Mutational analysis of a nanobody designed against UPF0237 protein J5839_00910

The target was the UPF0237 protein J5839_00910 from Methanosarcinaceae, or possibly one domain of it. Its modelled site consisted mainly of β-strand residues, with contributions from a helix and a loop.

Target sequence: MMADRFVITVIGVDTVGIVAGVTRIMADYRVNIVDIRQTLMDDIFTMLMIGEVVSESFVLADFQKAMDEKGKEFNVEIRVQHENVFRQMHRI

Starting nanobody (VHH) sequence: QVQLVESGGGSVQAGGSLRLSCAASGNVHLLLMRGWFRQAPGKEREGVAALDNVGDGTYYADSVKGRFTVSLDNAKNTVYLQMNSLKPEDTALYYCAASLGYSRYRFLEPDKYQYWGQGTQVTVSA

Structure prediction before any mutation:
Amino acid sequence: MMADRFVITVIGVDTVGIVAGVTRIMADYRVNIVDIRQTLMDDIFTMLMIGEVVSESFVLADFQKAMDEKGKEFNVEIRVQHENVFRQMHRI
Amino acid sequence: QVQLVESGGGSVQAGGSLRLSCAASGNVHLLLMRGWFRQAPGKEREGVAALDNVGDGTYYADSVKGRFTVSLDNAKNTVYLQMNSLKPEDTALYYCAASLGYSRYRFLEPDKYQYWGQGTQVTVSA
């Protein structure tokens, strides 16, 4: 079975707790954290994560809704994109 | 924007113990991984132990499992490496390192770490 991979991006103003919040959601939905890279420029925070789904019961809509709600809680923008869609958008 | 300072190195006879410390200052809240690396003369730098604050725990090279323990004191922003049952093969310059990122499968690879200390010498005599 091929594991689906997602690119999760977070952009906002310096929020220390956002990594913990996002990784909790990843665990709840059985999405393995493969890679995290983050940057802080002054107080502008950006984070790129690669997640790997390990559950056949994974539902993207529910995962996306949980991430949207977390983004509102921290006043940051969180986007979830399937890796294949991400790559295709940047080649066209 | 992160500075790392190691301490605690020294000389010990085989079977002995040492505890290394690595104090971090600056933008420490951005660090997702802390690691210990070592380099013996004429050899490449190798990963020894690491820990993360993403929730996955602690990691060790096979050669040190059961003998070394890595830990973090959040109040002091200091990572420790407790080295027990030391062997002459453990003789090396030990570096602490820190990363703005996380890698599930490459946590002992030097290229995943952006901040490095100057190193502290550990010498284990037979």

On the target, the site comprised strand residues N32 to Q38, L40 and F45, helical residues V19 and T23, and loop residues D14 and V16. Numbering is sequential along each chain and follows no antibody scheme; residues below belong to the nanobody unless assigned to the target. All structures and changes in binding were predicted by computation, and none was measured. Each step was applied to, and compared with, the best design so far, termed the baseline.

1. L32I/G101P was disfavored by the calculation. It placed a β-branched side chain in CDR1 and a rigid proline in CDR3. Neither the starting design nor the variant could be positioned reliably on the target, so contacts offered no explanation.

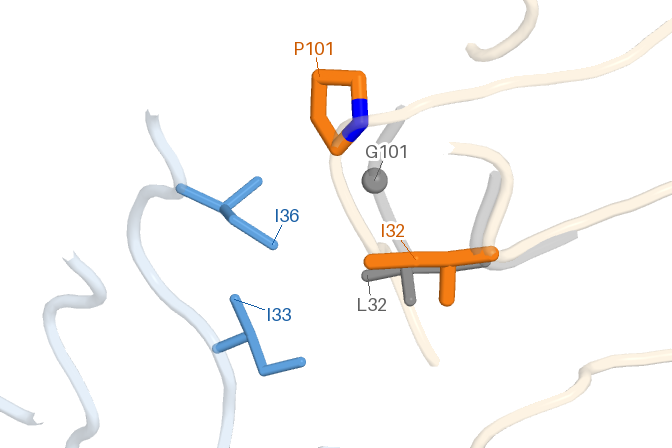
L32I/G101P near target I33 and I36, with the old binder overlaid on the new pose, old side chains in gray, new ones in orange and target residues in blue. Dashes in these pictures mark polar contacts in a single prediction; the text goes by what most predictions agree on, which may be fewer bonds.

2. L32F/V54I/L100I/R104Y lowered the predicted affinity. These mutations enlarged hydrophobic residues in CDR1 and CDR2, while in CDR3 they reshaped a leucine and removed a positive charge. The binding mode remained uncertain, and the loss could not be traced to any one of them.

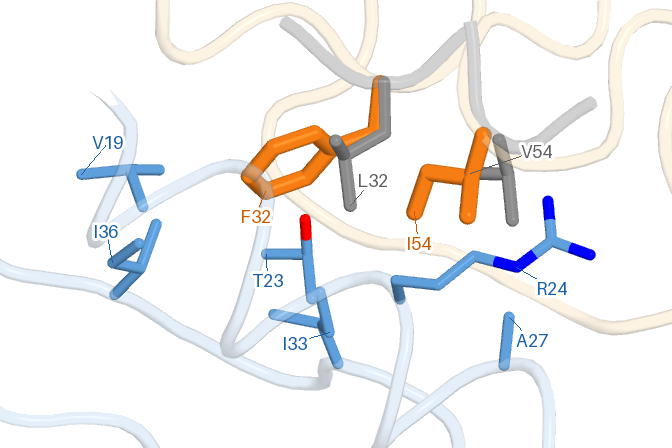
L32F and V54I near target V19, T23, I33 and I36, with the old binder overlaid on the new pose.

3. With L30K, predicted affinity was lower. Exchanging a CDR1 leucine for a charged lysine may have removed useful hydrophobic surface, although there was no dependable model of the complex to support this.

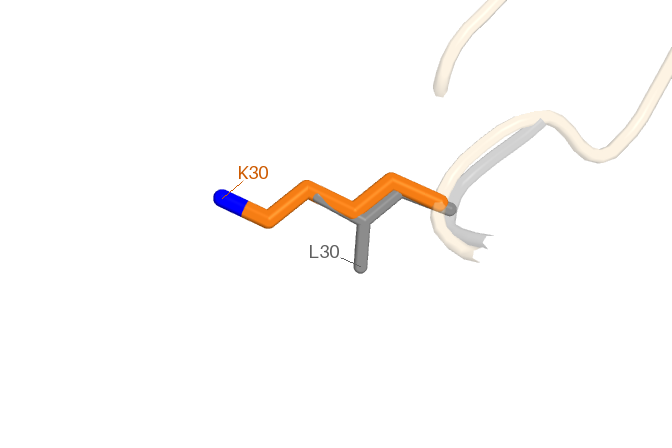
L30K, with the old binder overlaid on the new pose and no target residue near enough to draw.

4. Y105G was favored by the calculation and became the baseline. The nanobody now adopted a credible pose, yet G105 in CDR3 made no persistent contact with the target. The benefit was therefore probably indirect: removing the ring may have relieved an obstruction, or glycine may have allowed the loop a more suitable conformation.

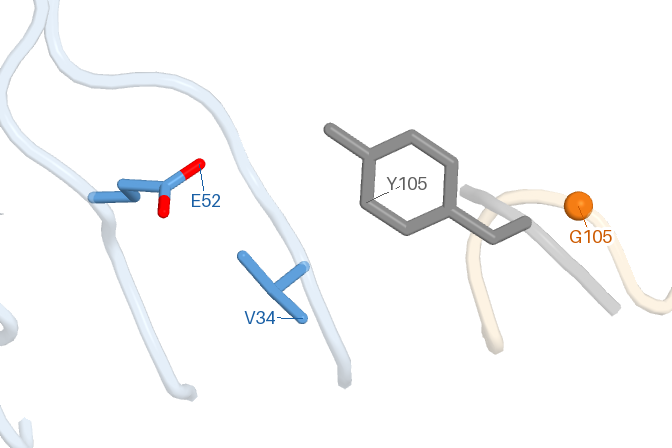
Y105G with target V34 and E52.

5. H29Y/L32Q/V54F/L100H gave a much lower predicted affinity. In the baseline, H29 hydrogen-bonded to target D14 and lay against target V16, while L32 and V54 rested on target I36 and I33, respectively. L100 formed a backbone hydrogen bond to target Q38. The variant had no reliable pose. Larger rings at 29 and 54, or a polar amide beside a target isoleucine, could each have been responsible.

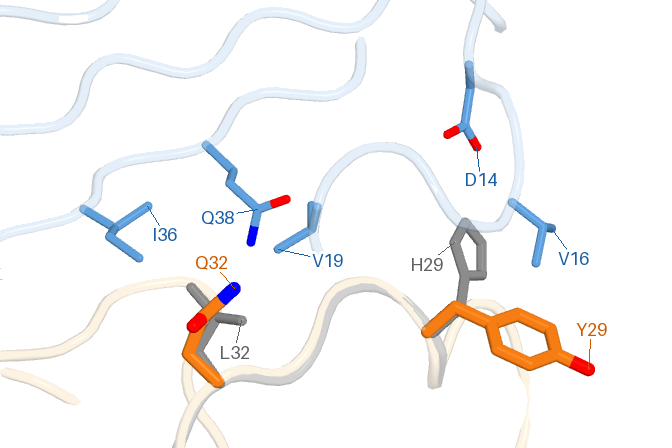
L32Q and H29Y overlaid on the earlier pose, with target D14, V16, V19, I36 and Q38.

6. The calculation disfavored L30D. L30 had made hydrophobic contact with target L40 and F45 while its backbone bonded to target Q38; with aspartate, the complex was no longer well defined. Burying a charge against these nonpolar residues is likely to be costly. Since lysine had also been disfavored in step 3, the position appeared to prefer a hydrophobic side chain to a charge of either sign.

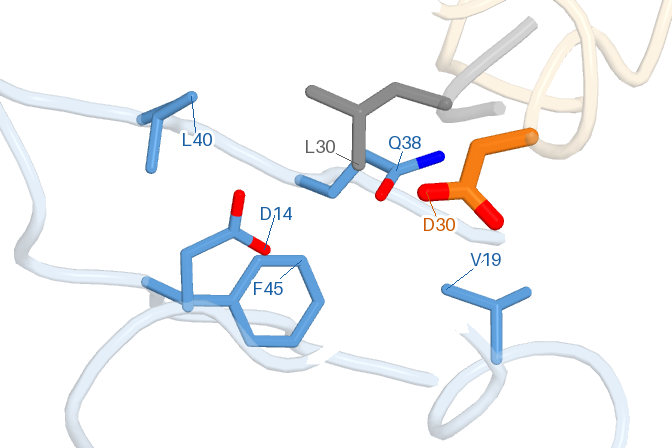
L30D with target D14, V19, Q38, L40 and F45.

7. L32W/R104Q was strongly disfavored. L32 had contacted target I36, and R104 had lain against target V34, paired with its backbone and formed a salt bridge with target E52, albeit close to the like charge of target R5. No trustworthy pose was found for the variant. Tryptophan may have been too large, or glutamine a poor substitute for the long, charged arginine, but the two effects were not separated.

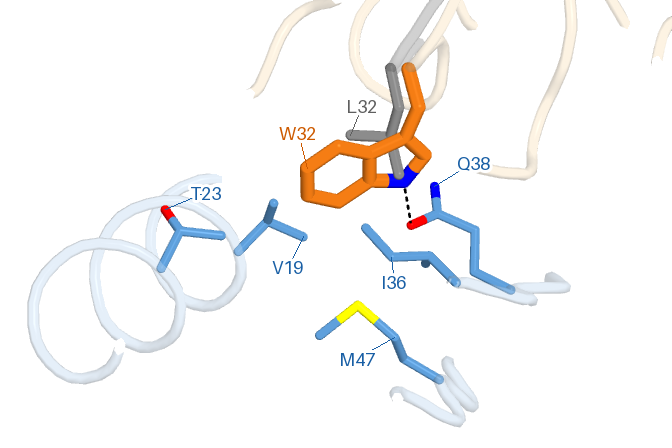
L32W with target V19, T23, I36, Q38 and M47.

8. N27D/L32F/V54P/G101N left the predicted affinity essentially unchanged, and the baseline was retained. F32 kept the contact with target I36 and also reached target V19, T23 and Q38. Where G101 had only grazed target I36, N101 lay against target R37 and hydrogen-bonded to the backbone of target Q38. P54 preserved the contact with target I33, whereas D27 lost a marginal one with target L40. The added contacts thus brought no net gain, perhaps because costs elsewhere offset them.

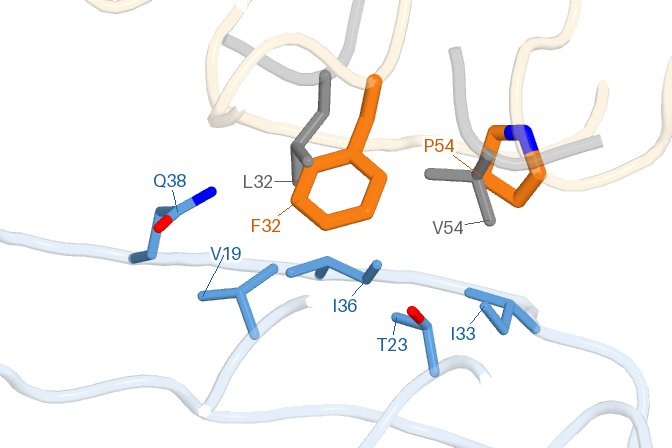
L32F and V54P with target V19, T23, I33, I36 and Q38.

9. Predicted affinity was far lower for L32W/V54K/Y102L/R104I. Y102 had covered target I33 and I36 and shared a backbone hydrogen bond with the latter, as R104 did with target V34. CDR3 thus appeared to run alongside the target strand, with L32 and V54 touching the same isoleucines. Altering all of these together left no dependable pose, plausibly because both the packing and the backbone alignment were disturbed.

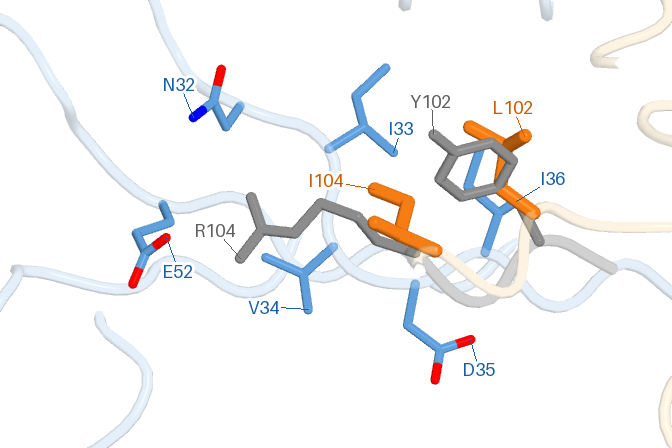
R104I and Y102L overlaid on the earlier pose, with target N32 to I36 and E52.

10. G101N/Y102W gave a much higher predicted affinity and was carried forward with Y105G. As in step 8, N101 replaced a glancing contact with packing against target R37 and a hydrogen bond to the backbone of target Q38. W102 retained the interactions of tyrosine with target I33 and I36 and extended to target V34, while V54 gained contact with target I36. The larger indole probably covered this hydrophobic stretch more fully, although neither mutation was tested alone.

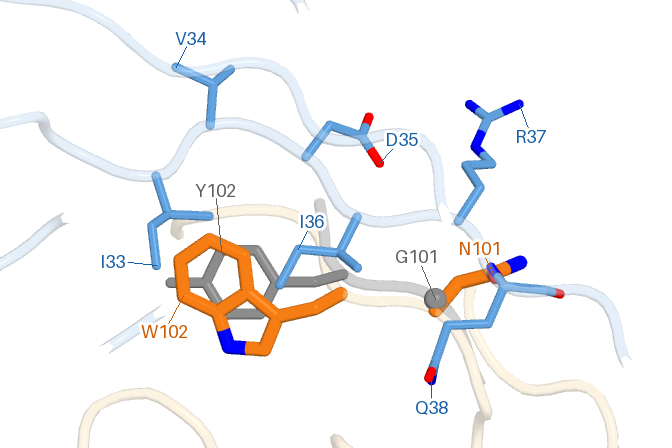
Y102W and G101N with target I33 to Q38.

11. L32I/V54I was neither favored nor disfavored, and was not retained. I32 touched target I36 and Q38, just as leucine did in the new baseline, and I54 added target I33 to the existing contact with target I36. Elsewhere, K112 came near the like charge of target R37. These conservative exchanges seemed to be tolerated as a pair, without improving the overall fit.

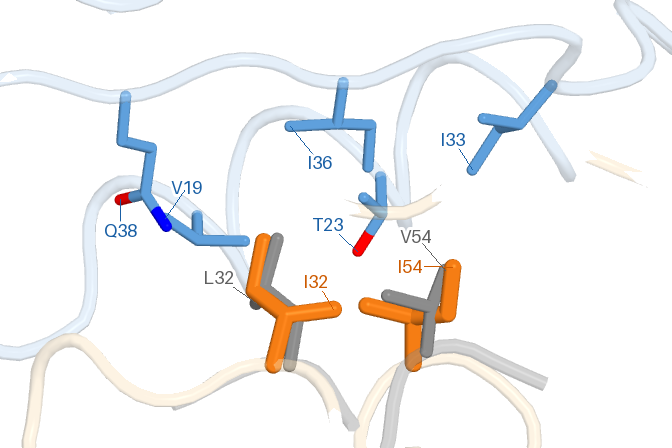
L32I/V54I with target V19, T23, I33, I36 and Q38.

12. The calculation strongly disfavored V54W/N101F/W102L/S103I, and the variant could not be placed with confidence. The mutations removed the amide that bonded to target Q38 and the indole that covered target I33, V34 and I36. They also added bulk at V54, beside target I36, and at S103, which had lightly touched target V34 and D35. Hydrophobic side chains apparently could not make up for lost shape and polar complementarity.

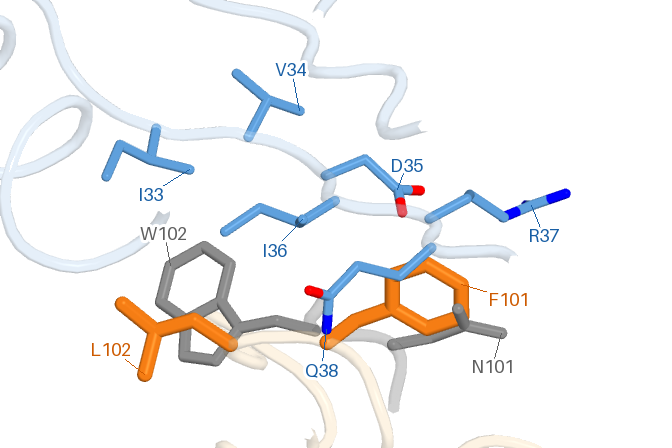
N101F and W102L overlaid on the earlier pose, with target I33 to Q38.

13. N101L/R104Y lowered the predicted affinity sharply and left the binding mode unresolved. Leucine resembles asparagine in size, but its side chain cannot hydrogen-bond to the backbone of target Q38. Tyrosine placed a rigid ring where arginine had lain against target V34 and paired with target E52. Either change could have accounted for the loss.

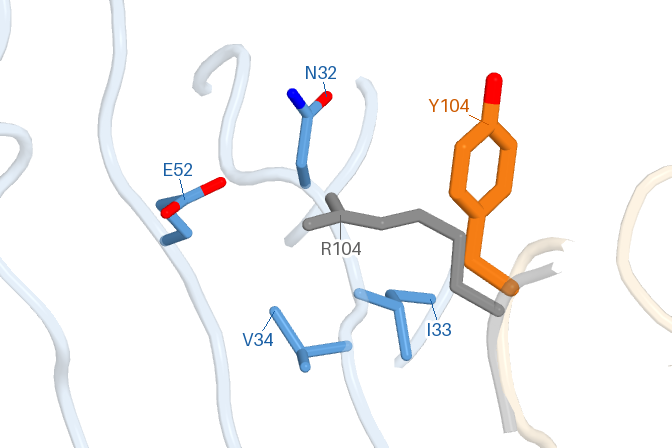
R104Y overlaid on the earlier pose, with target N32, I33, V34 and E52.

14. Predicted affinity was higher with G55L/L100Y/S103T/K112Y, and all four mutations entered the baseline. Whereas S103 had only brushed the strand, T103 packed against target D35 and hydrogen-bonded to it, consistent with threonine offering both a methyl and a hydroxyl group. Y100 kept the backbone bond to target Q38, and positions 55 in CDR2 and 112 in CDR3 had no stable target contact before or after. R104 lost both its salt bridge with target E52 and its proximity to target R5. T103 offered the most direct explanation, but its contribution was not isolated.

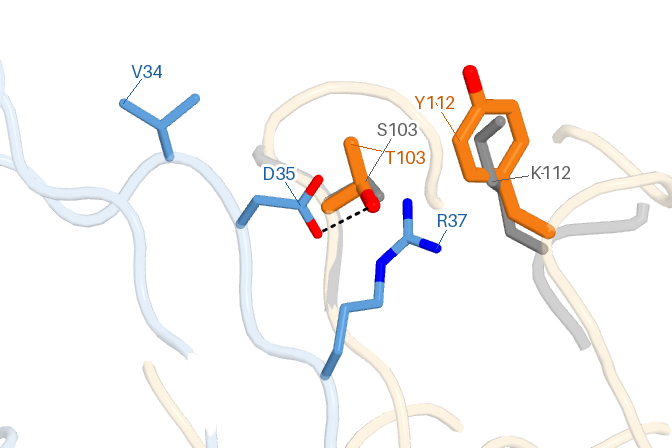
S103T and K112Y with target V34, D35 and R37.

15. Y100M/N101S/W102Y/T103S was disfavored by the calculation. S101 still touched target R37 but lacked the bond to the backbone of target Q38, and S103 hydrogen-bonded to target D35 and R37 without the packing of threonine. Y102 contacted the same residues as tryptophan, while M100 added packing against target Q38. R104 returned to target E52 and R5 but lost a hydrogen bond to the backbone of target I33. The lost backbone bonds and reduced side-chain surface may have outweighed the gains.

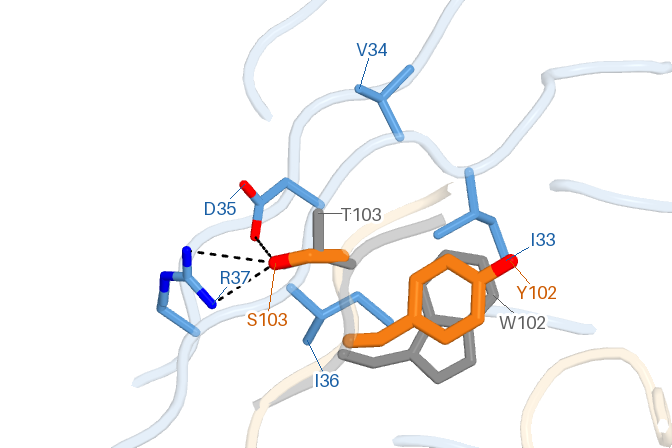
W102Y and T103S with target I33 to R37.

16. For N101E/W102L, predicted affinity was much lower. E101 formed a salt bridge with target R37 but gave up the bond to the backbone of target Q38. L102 kept its packing and backbone bond with target I36, yet no longer reached target I33 or V34. Neither the new charge pair nor an added contact between V54 and target T23 appeared to compensate for these losses along the strand.

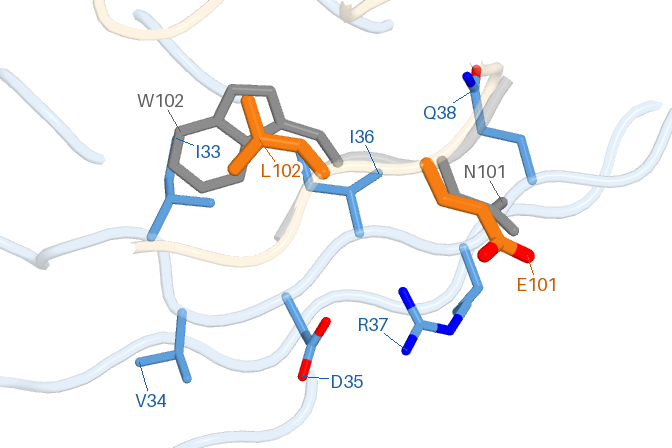
W102L and N101E with target I33 to Q38.

17. R106K made no appreciable difference to the predicted affinity and was not adopted. Neither side chain at this CDR3 position engaged the target consistently, and the positive charge was conserved, which probably explained the neutral result.

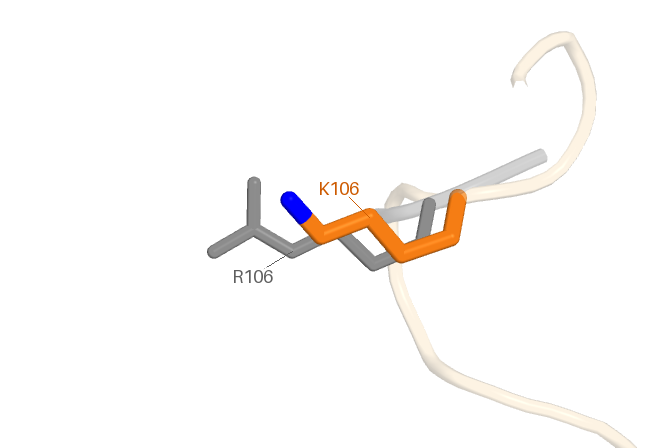
R106K, with no target residue near enough to draw.

The best design overall was that of step 14, which carried G55L/L100Y/G101N/Y102W/S103T/Y105G/K112Y. Its predicted affinity was far higher than that of the starting nanobody, and its interface was modelled with moderate confidence.

Final sequence: QVQLVESGGGSVQAGGSLRLSCAASGNVHLLLMRGWFRQAPGKEREGVAALDNVLDGTYYADSVKGRFTVSLDNAKNTVYLQMNSLKPEDTALYYCAASYNWTRGRFLEPDYYQYWGQGTQVTVSA

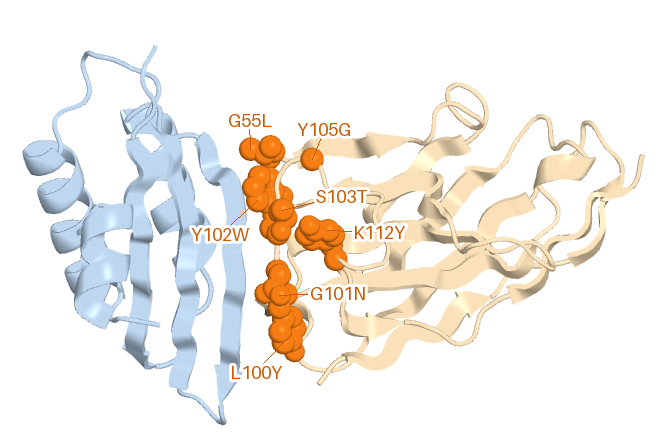
The whole final complex, with the target in pale blue, the nanobody in pale orange and side chains that differ from the start as orange spheres.

Taken together, the predictions favored a CDR3 that followed the target strand from I33 to Q38, held by backbone hydrogen bonds from nanobody positions 100, 102 and 104. The preferred combination had asparagine at 101 to reach the backbone of target Q38, a large aromatic residue at 102 to cover target I33, V34 and I36, and threonine at 103 against target D35. Arginine at 104 lay along target V34, although its salt bridge appeared dispensable. Glycine at 105 was the only improvement shown by a single mutation. Outside CDR3, the favored designs kept histidine at 29 beside target D14 and V16, leucine at 30 against target L40 and F45, and moderately sized hydrophobic residues at 32 and 54 near target I36.

The clearest change to avoid, according to the predictions, was a charge at position 30. Variants with tryptophan or glutamine at 32, an aromatic or charged residue at 54, or leucine at 102 were also disfavored, as were all that replaced N101 or R104, although these changes were only ever assessed alongside others.